# A nanobody against a MarR family regulator from Commensalibacter

The target is a MarR family winged helix-turn-helix transcriptional regulator from Commensalibacter, possibly just one domain of it. Every structure and outcome here is a computed prediction, untested by experiment.

Target sequence: MNDKLSSIVKQSAKKQFRLTVRQFAIMTMVYMDGIEDSTGYYANDLNLSRADVCKALNRLEEIHLVKREKHLCDDRKIKVTKTDTGIQYMRNIGAIH

Starting nanobody: EVQLVESGGGLVEAGGSLRLSCVASGLTDGIFMMAWFRQVPGQEREFVSHILPLLDRTYYADSVKGRFTISRDNAKNAMYLQMNELKPDDTAVYYCAARRVNLVNGELEFQRFFWGQGTQVTVSS

Predicted complex (target, then binder):
Amino acid sequence: MNDKLSSIVKQSAKKQFRLTVRQFAIMTMVYMDGIEDSTGYYANDLNLSRADVCKALNRLEEIHLVKREKHLCDDRKIKVTKTDTGIQYMRNIGAIH
Amino acid sequence: EVQLVESGGGLVEAGGSLRLSCVASGLTDGIFMMAWFRQVPGQEREFVSHILPLLDRTYYADSVKGRFTISRDNAKNAMYLQMNELKPDDTAVYYCAARRVNLVNGELEFQRFFWGQGTQVTVSS
Repeated sequence: MNDKLSSIVKQSAKKQFRLTVRQFAIMTMVYMDGIEDSTGYYANDLNLSRADVCKALNRLEEIHLVKREKHLCDDRKIKVTKTDTGIQYMRNIGAIH
Repeated sequence: EVQLVESGGGLVEAGGSLRLSCVASGLTDGIFMMAWFRQVPGQEREFVSHILPLLDRTYYADSVKGRFTISRDNAKNAMYLQMNELKPDDTAVYYCAARRVNLVNGELEFQRFFWGQGTQVTVSS
């Protein structure tokens, strides 16, 4: 139990400190611009495919930096919202205060 | 290695304007987050404004929004803070700060902040 949990925490912490440019751009839209919106909104604003944005959001949600109401990648009703972990991450890098 | 030098501080009457400058050296090849902070003696350092790397987006503390404008001149490795409609409450030491952001295998790596020595802004009533 402890060894498995420790391994998971170490791997998660290492990956949680590094985001791709696409992932970071979404984080700035959510946490700095206050844009809690659908996959389509981010795709249009960032000039990316919905599939690319969905992959970025899947990763961000996997590491608890955002959350979505449901995992319906073709559902425009999915809303991306803030998490406590995401707030802490953005404060740590100095992007919010 | 990275050095930040602030200038443009001084004494100004309420309602007046000042323009702060921050010239950076050692930023020859990088992506940088740059920011202004201020501090009143006996208080914690307060965020004023910043420019994010890669997105060129600007952000302001609520207390200065609409009165202060941050800008950047990449050719001169310089950042500016235009301060209008100054109030006595804006009196503080203003610090320039910068943080290098590296790309490692397509992922962002944020390094620690570098700080300038500060420039005094005093707003008289």

Numbering runs sequentially along each chain and follows no antibody scheme.

The starting design lies across a helical surface and its flanking loops. CDR3 residues E107 to F110 run along target R18, L19, V21 and F24 and reach target I93, whose backbone hydrogen-bonds to binder R99. In CDR2, H50, L52, L55 and Y59 gather around target T28 and M32, while R57 forms salt bridges with target D33 and D45. CDR1's M33 rests on target G94, and framework F37 and F47 meet the target's terminal H97.

Each variant is made from the best design so far, the reference, and compared with it.

## Variant 1: L108R

L108R, in CDR3, scores far below the starting design. The leucine lies against target V21 and F24, with its backbone hydrogen-bonded to that of target L19. With arginine there is no reliable pose, probably because a long, charged side chain suits this nonpolar patch poorly.

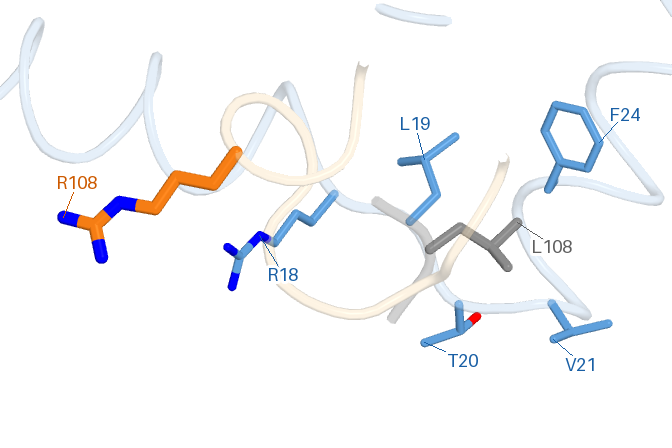
L108R overlaid on the earlier pose near target L19, V21 and F24, with the old side chain gray, the new one orange and target residues blue. Throughout, dashed lines are the polar contacts of just the one model drawn; the discussion ignores those that don't recur across predictions.

## Variant 2: L54R, L55N, G106F

Swapping L54R and L55N in CDR2 with G106F in CDR3 is strongly disfavored. In the reference, L55 contacts target A25 and T28, while L54 and G106 skim target V21. The variant finds no dependable placement. Added polarity in CDR2 or a ring where glycine sat could each be responsible.

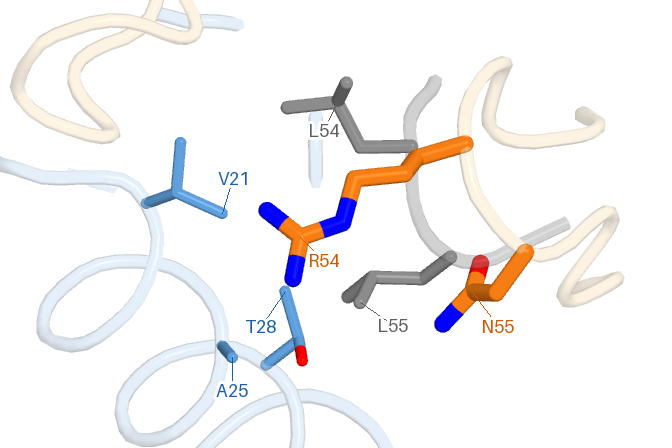
L55N and L54R overlaid on the earlier pose, with target V21, A25 and T28.

## Variant 3: H50Y, L55Y, L103V

H50Y, L55Y and L103V together rank far lower. Binder H50 normally sits between target M32 and A95, hydrogen-bonding to the latter's backbone, whereas L103 only grazes target V21. The calculation cannot settle on a pose. The larger tyrosines may crowd the CDR2 face, though no swap is isolated.

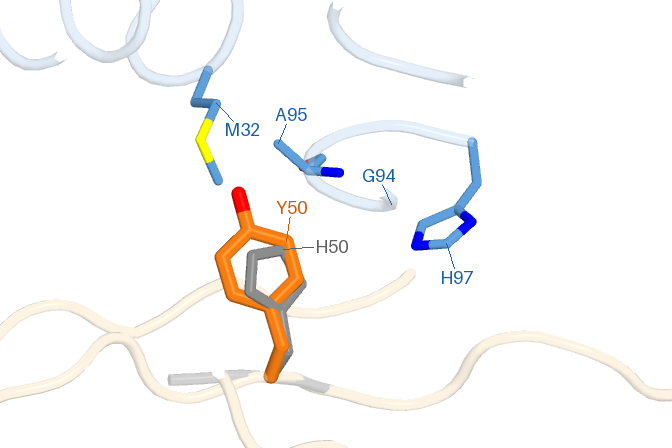
H50Y overlaid on the earlier pose, with target M32, G94, A95 and H97.

## Variant 4: L52F, Y59F, R99Y

The combination of L52F, Y59F and R99Y scores below the reference. Binder L52 and Y59 had flanked target M32, and R99 had bonded to the backbone of target I93. The new pose is too uncertain to read, so extra bulk at 52 and the lost polar groups all remain suspects.

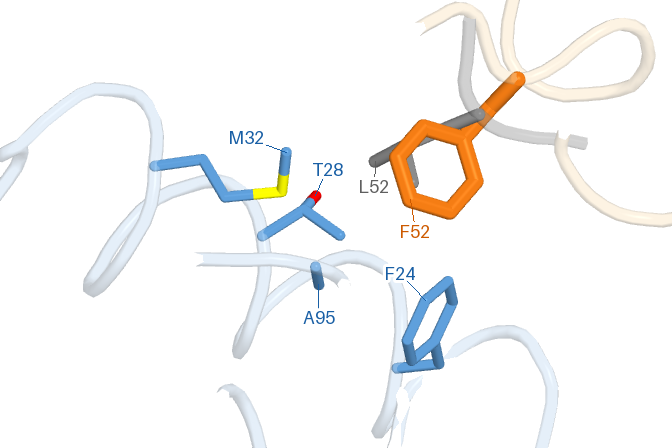
L52F overlaid on the earlier pose, with target F24, T28, M32 and A95.

## Variant 5: E107L

The calculation favors E107L in CDR3, and this variant becomes the reference. The glutamate lay against target R18 and L19 without a salt bridge. Leucine keeps those contacts and extends to target T20. The position seems to reward nonpolar contact along the loop more than a negative charge near the arginine.

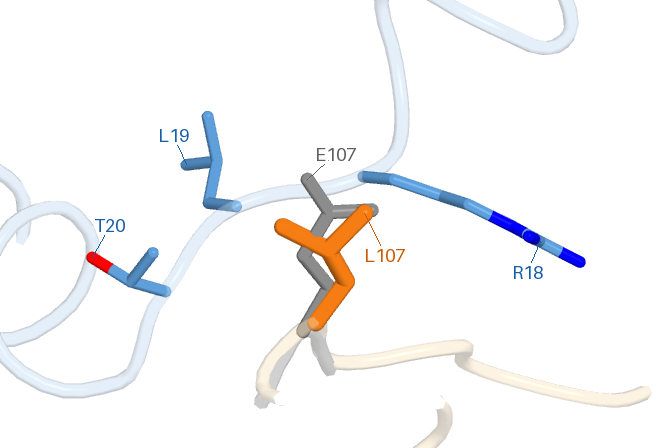
E107L beside target R18, L19 and T20.

## Variant 6: N105D, E109D

With N105D and E109D in CDR3, the ranking is essentially unchanged, and the reference stays. Position 105 has no lasting contact either way. Binder E109, now only brushing target R18, gives way to an aspartate that forms a salt bridge with it, while binder L52 loses target F24. The bridge brings no evident net gain.

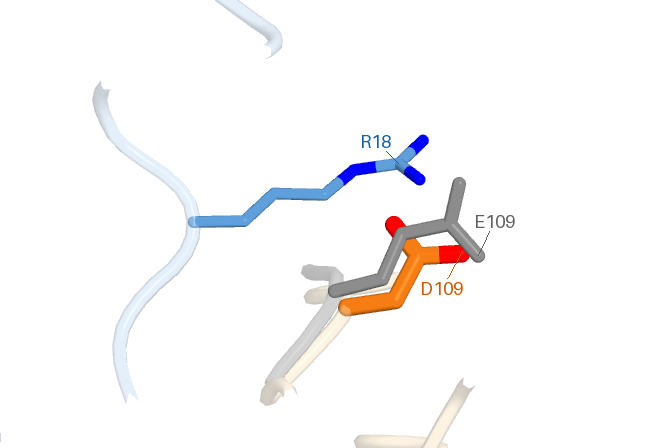
E109D beside target R18.

## Variant 7: L52I, E109D

Pairing L52I with E109D scores above the reference, and both swaps are carried forward. L52 touched target F24, T28 and M32; isoleucine keeps only M32, and D109 makes no persistent contact this time. Binder F32, in CDR1, now settles on target F24 and I93, although H50 loses its bond to target A95 and L55 leaves target F24. The branched isoleucine may let the loops reseat to bring F32 in, but it is not tested alone.

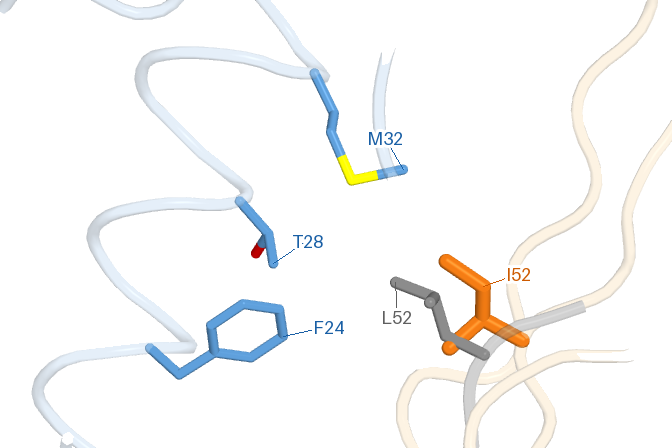
L52I with target F24, T28 and M32.

## Variant 8: M33W, F110M

M33W in CDR1 with F110M in CDR3 ranks lower. The tryptophan spreads from target G94 onto F24, I93 and A95, and M110 keeps the phenylalanine's partners, target F24 and I93. But the pose shifts, binder F32 loses that same pair, and R99 loses its bond to the backbone of target N92. The large ring may displace more useful contacts than it adds.

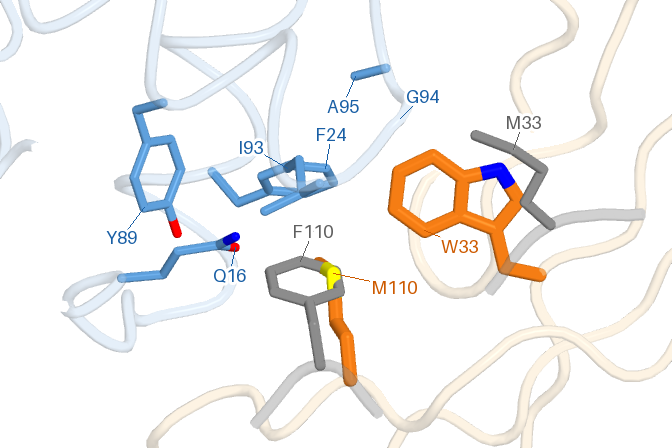
M33W and F110M with target F24, Y89, I93, G94 and A95.

## Variant 9: Q111G

Q111G, alone in CDR3, falls far below the reference. Neither residue holds a contact with the target, so direct contacts do not explain the drop. Binder F32 comes off target F24 and I93 while M33, H50 and L55 gain contacts. Perhaps glycine loosens a CDR3 conformation that supports the interface.

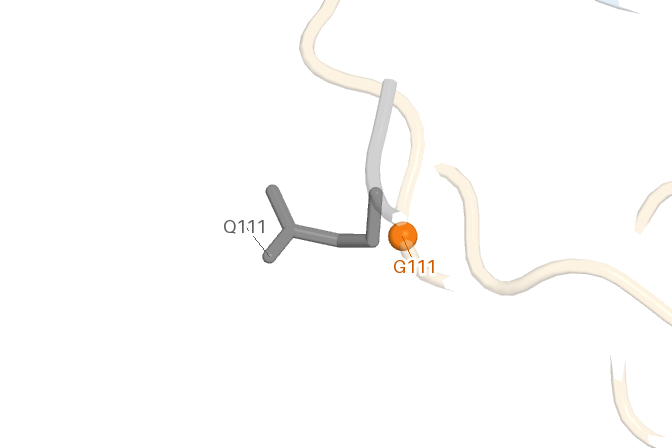
Q111G, with no target residue close enough to be drawn.

## Variant 10: F32S, R57I

The calculation strongly disfavors F32S combined with R57I. These swaps remove the ring lying on target F24 and I93 and the charge paired with target D33, and no credible pose remains. Either loss could account for it.

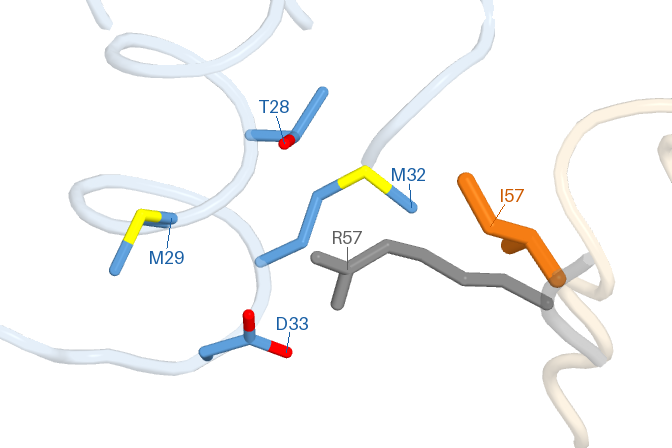
R57I overlaid on the earlier pose, with target T28, M29, M32 and D33.

## Variant 11: F32V, R99L

F32V with R99L scores far below the reference. The small valine no longer holds target F24 and I93. L99 reaches target F24, but its side chain cannot replace arginine's hydrogen bonds to the backbone of target N92 and I93. The nanobody shifts, giving up contacts with target G94, A95 and H97. Nonpolar character alone appears insufficient for this pair of positions.

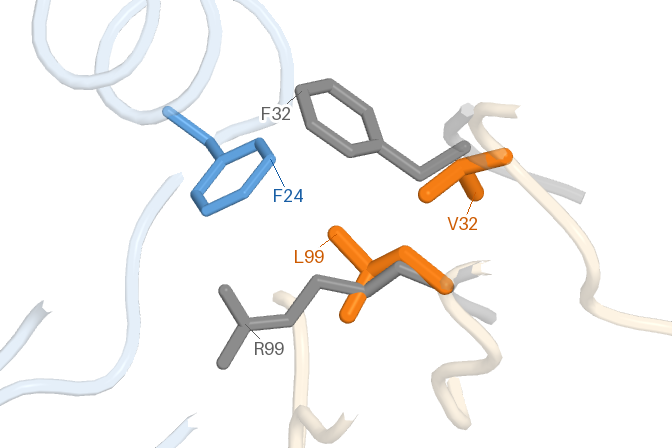
R99L and F32V near target F24, with the old binder overlaid on the new pose.

## Variant 12: I52L, L107V, F113D

Reverting I52L while adding L107V and F113D ranks lower. L52 regains target F24 and T28, and binder F32 loses target F24 and I93, mirroring variant 7. The shorter V107 no longer reaches target T20, and D113 gives up a faint contact with target I93 and G94. Leucine at 52 may compete with F32, though all three swaps could contribute.

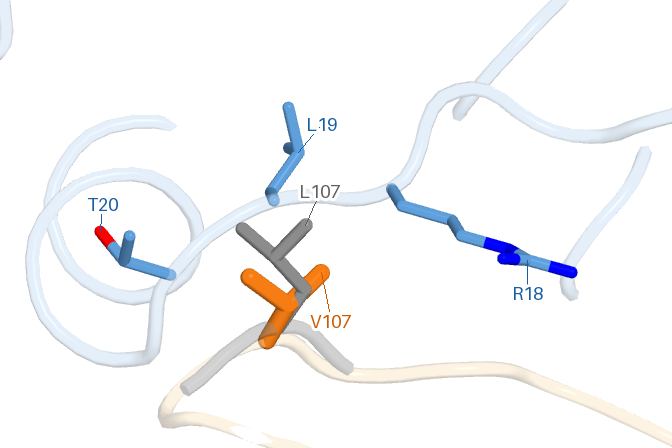
L107V beside target R18, L19 and T20.

## Variant 13: L55Q

L55Q in CDR2 is disfavored. Leucine rested on target T28, whereas glutamine finds no stable partner. Binder F32 and M33 also lose their contacts, although F37 and H50 gain some. A nonpolar side chain here plausibly helps seat the nanobody on the helix.

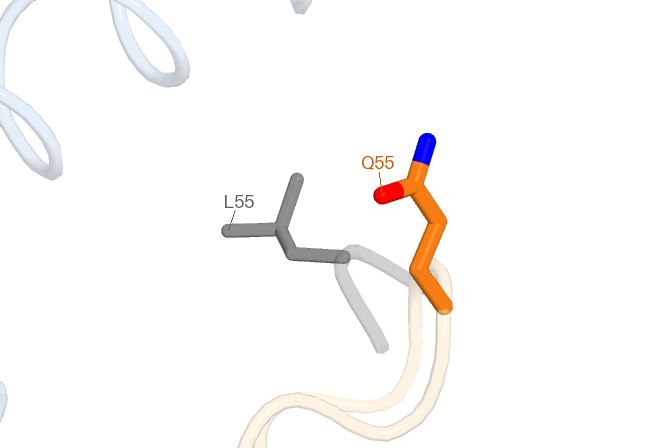
L55Q with the old binder overlaid on the new pose and no target residue close enough to be drawn.

## Variant 14: D29S, M33I, L54I

D29S and M33I in CDR1, with L54I in CDR2, score above the reference and are all carried forward. I33 sits on target G94 as methionine did, and positions 29 and 54 make no sustained contact before or after. The contacts leave the gain unexplained; subtler loop shaping is possible.

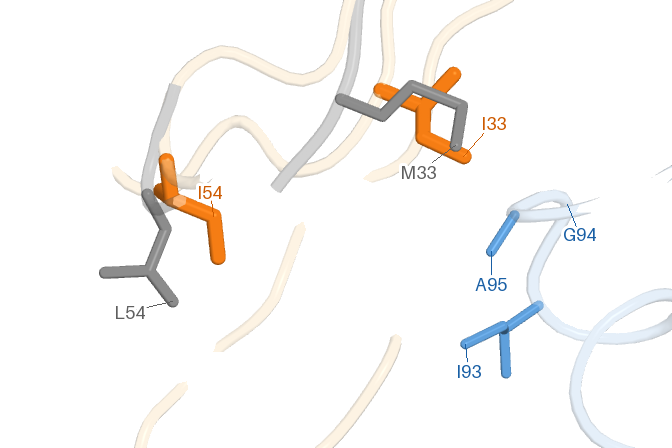
M33I and L54I, with target I93, G94 and A95.

## Variant 15: F32K, D109Y, F110L

Together, F32K, D109Y and F110L rank far lower. In the reference, both phenylalanines press on target F24 and I93, and D109 now forms a salt bridge with target R18. The variant has no trustworthy pose, as might be expected from removing both rings and the charge pair at once.

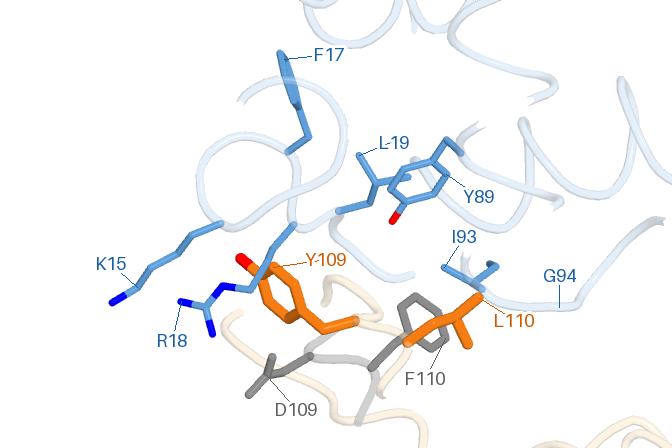
F110L and D109Y overlaid on the earlier pose, with target F17, R18, L19, Y89 and I93.

## Variant 16: Y59F

On its own, Y59F in CDR2 scores below the reference. The ring still lies on target M32, and binder I52 gains contact there too. Only the hydroxyl is removed, so it seems useful, although no hydrogen bond to the target explains why.

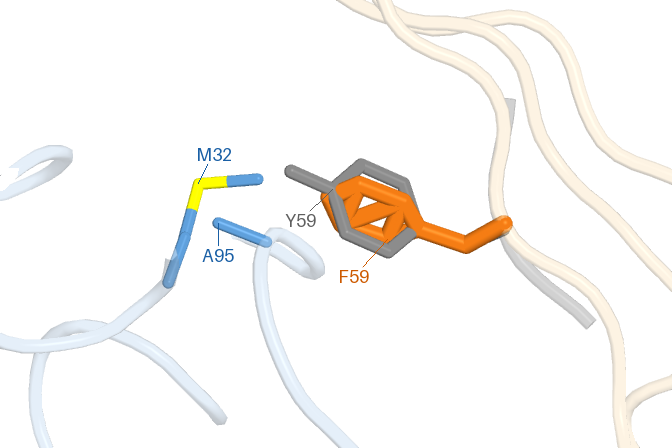
Y59F with target M32 and A95.

## Variant 17: L107K, L108R

L107K with L108R is heavily disfavored by the calculation. Both leucines had lined the target stretch from R18 to V21, with L108 also on target F24, and the pose becomes indeterminate. Positive charges near target R18 are probably unwelcome, but L108R alone was already very costly in variant 1, so the lysine's share is unknown.

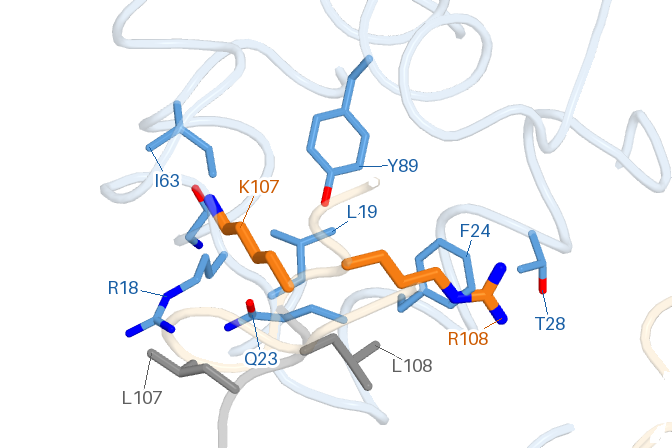
L108R and L107K overlaid on the earlier pose, with target residues including R18, L19, Q23 and F24.

## Variant 18: I33M, R99E, L108I

A variant carrying I33M, R99E and L108I ranks far lower. M33 and I108 preserve their predecessors' contacts. E99 trades the backbone bonds to target N92 and I93 for a salt bridge with target K14, and binder H50 loses its bonds to target G94 and H97. The charge reversal is the likeliest cause, since a carboxylate cannot donate hydrogen bonds to carbonyls, but it is not isolated.

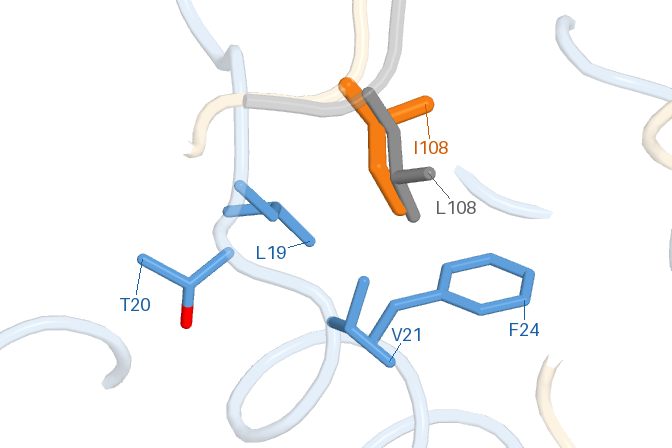
L108I with target L19, T20, V21 and F24.

## Variant 19: Y59L, L103Y, D109A

Y59L, L103Y and D109A score far below the reference. L59 only grazes target M32 and the target's last residues, and A109 touches target R18 without a salt bridge. Y103 gains firmer contact with target V21, while H50 exchanges its bonds to target G94 and H97 for one to A95. The gains apparently fail to offset the losses.

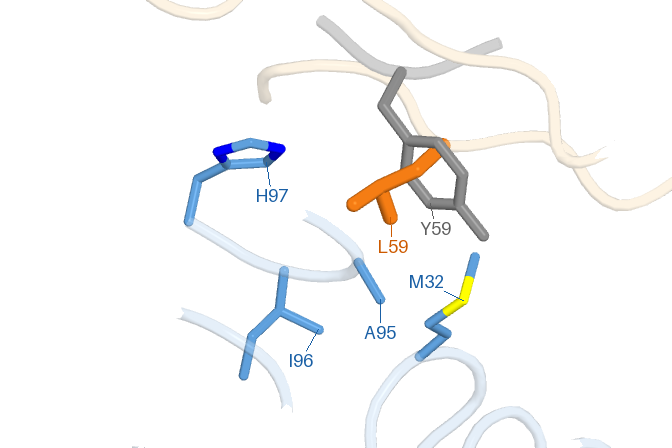
Y59L with target M32, A95, I96 and H97.

## The final design

The best design overall is variant 14, which carries D29S, M33I, L52I, L54I, E107L and E109D. It ranks far above the start, with moderate confidence in its predicted interface.

Final nanobody: EVQLVESGGGLVEAGGSLRLSCVASGLTSGIFIMAWFRQVPGQEREFVSHIIPILDRTYYADSVKGRFTISRDNAKNAMYLQMNELKPDDTAVYYCAARRVNLVNGLLDFQRFFWGQGTQVTVSS

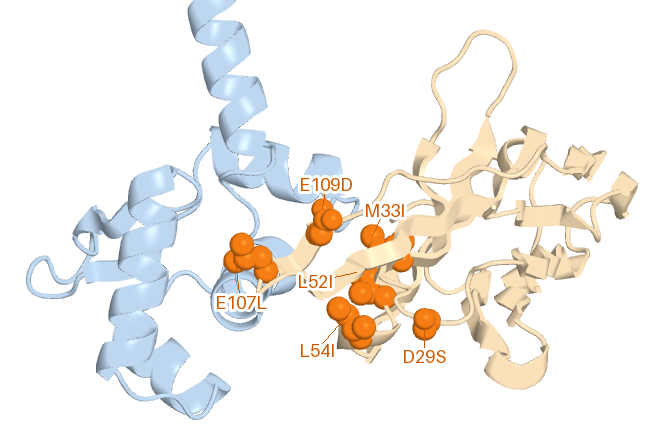
The final complex, with the target pale blue, the binder pale orange and side chains that differ from the start as orange spheres.

## What this target wants from a binder

The predictions favor nonpolar coverage of target F24 and I93, supplied here by binder F32 and F110. Loss of the F32 contact recurs among lower-ranked variants, even when the swap lies elsewhere. Along target R18 to V21, they favor leucines at binder 107 and 108, with the backbone of 108 bonded to target L19. Around target T28 and M32, they favor leucine at binder 55 and tyrosine, hydroxyl included, at 59.

Polar contacts frame this core: binder R99 with the backbone of target N92 and I93, H50 with target G94 and H97, R57 with target D33, and D109 with target R18. Binder F47 also rests on target H97, and I33 on target G94. These roles, like the value of isoleucine at 52, are inferred from the poses and combined swaps.

The clearest things to avoid, each tested alone, are arginine at binder 108, glutamine at 55, phenylalanine at 59 and glycine at 111. Combinations that put larger aromatic residues at 33, 50 or 52, or replace R99, are also disfavored. Extra contacts do not by themselves earn a higher rank, and a residue that makes none can still matter.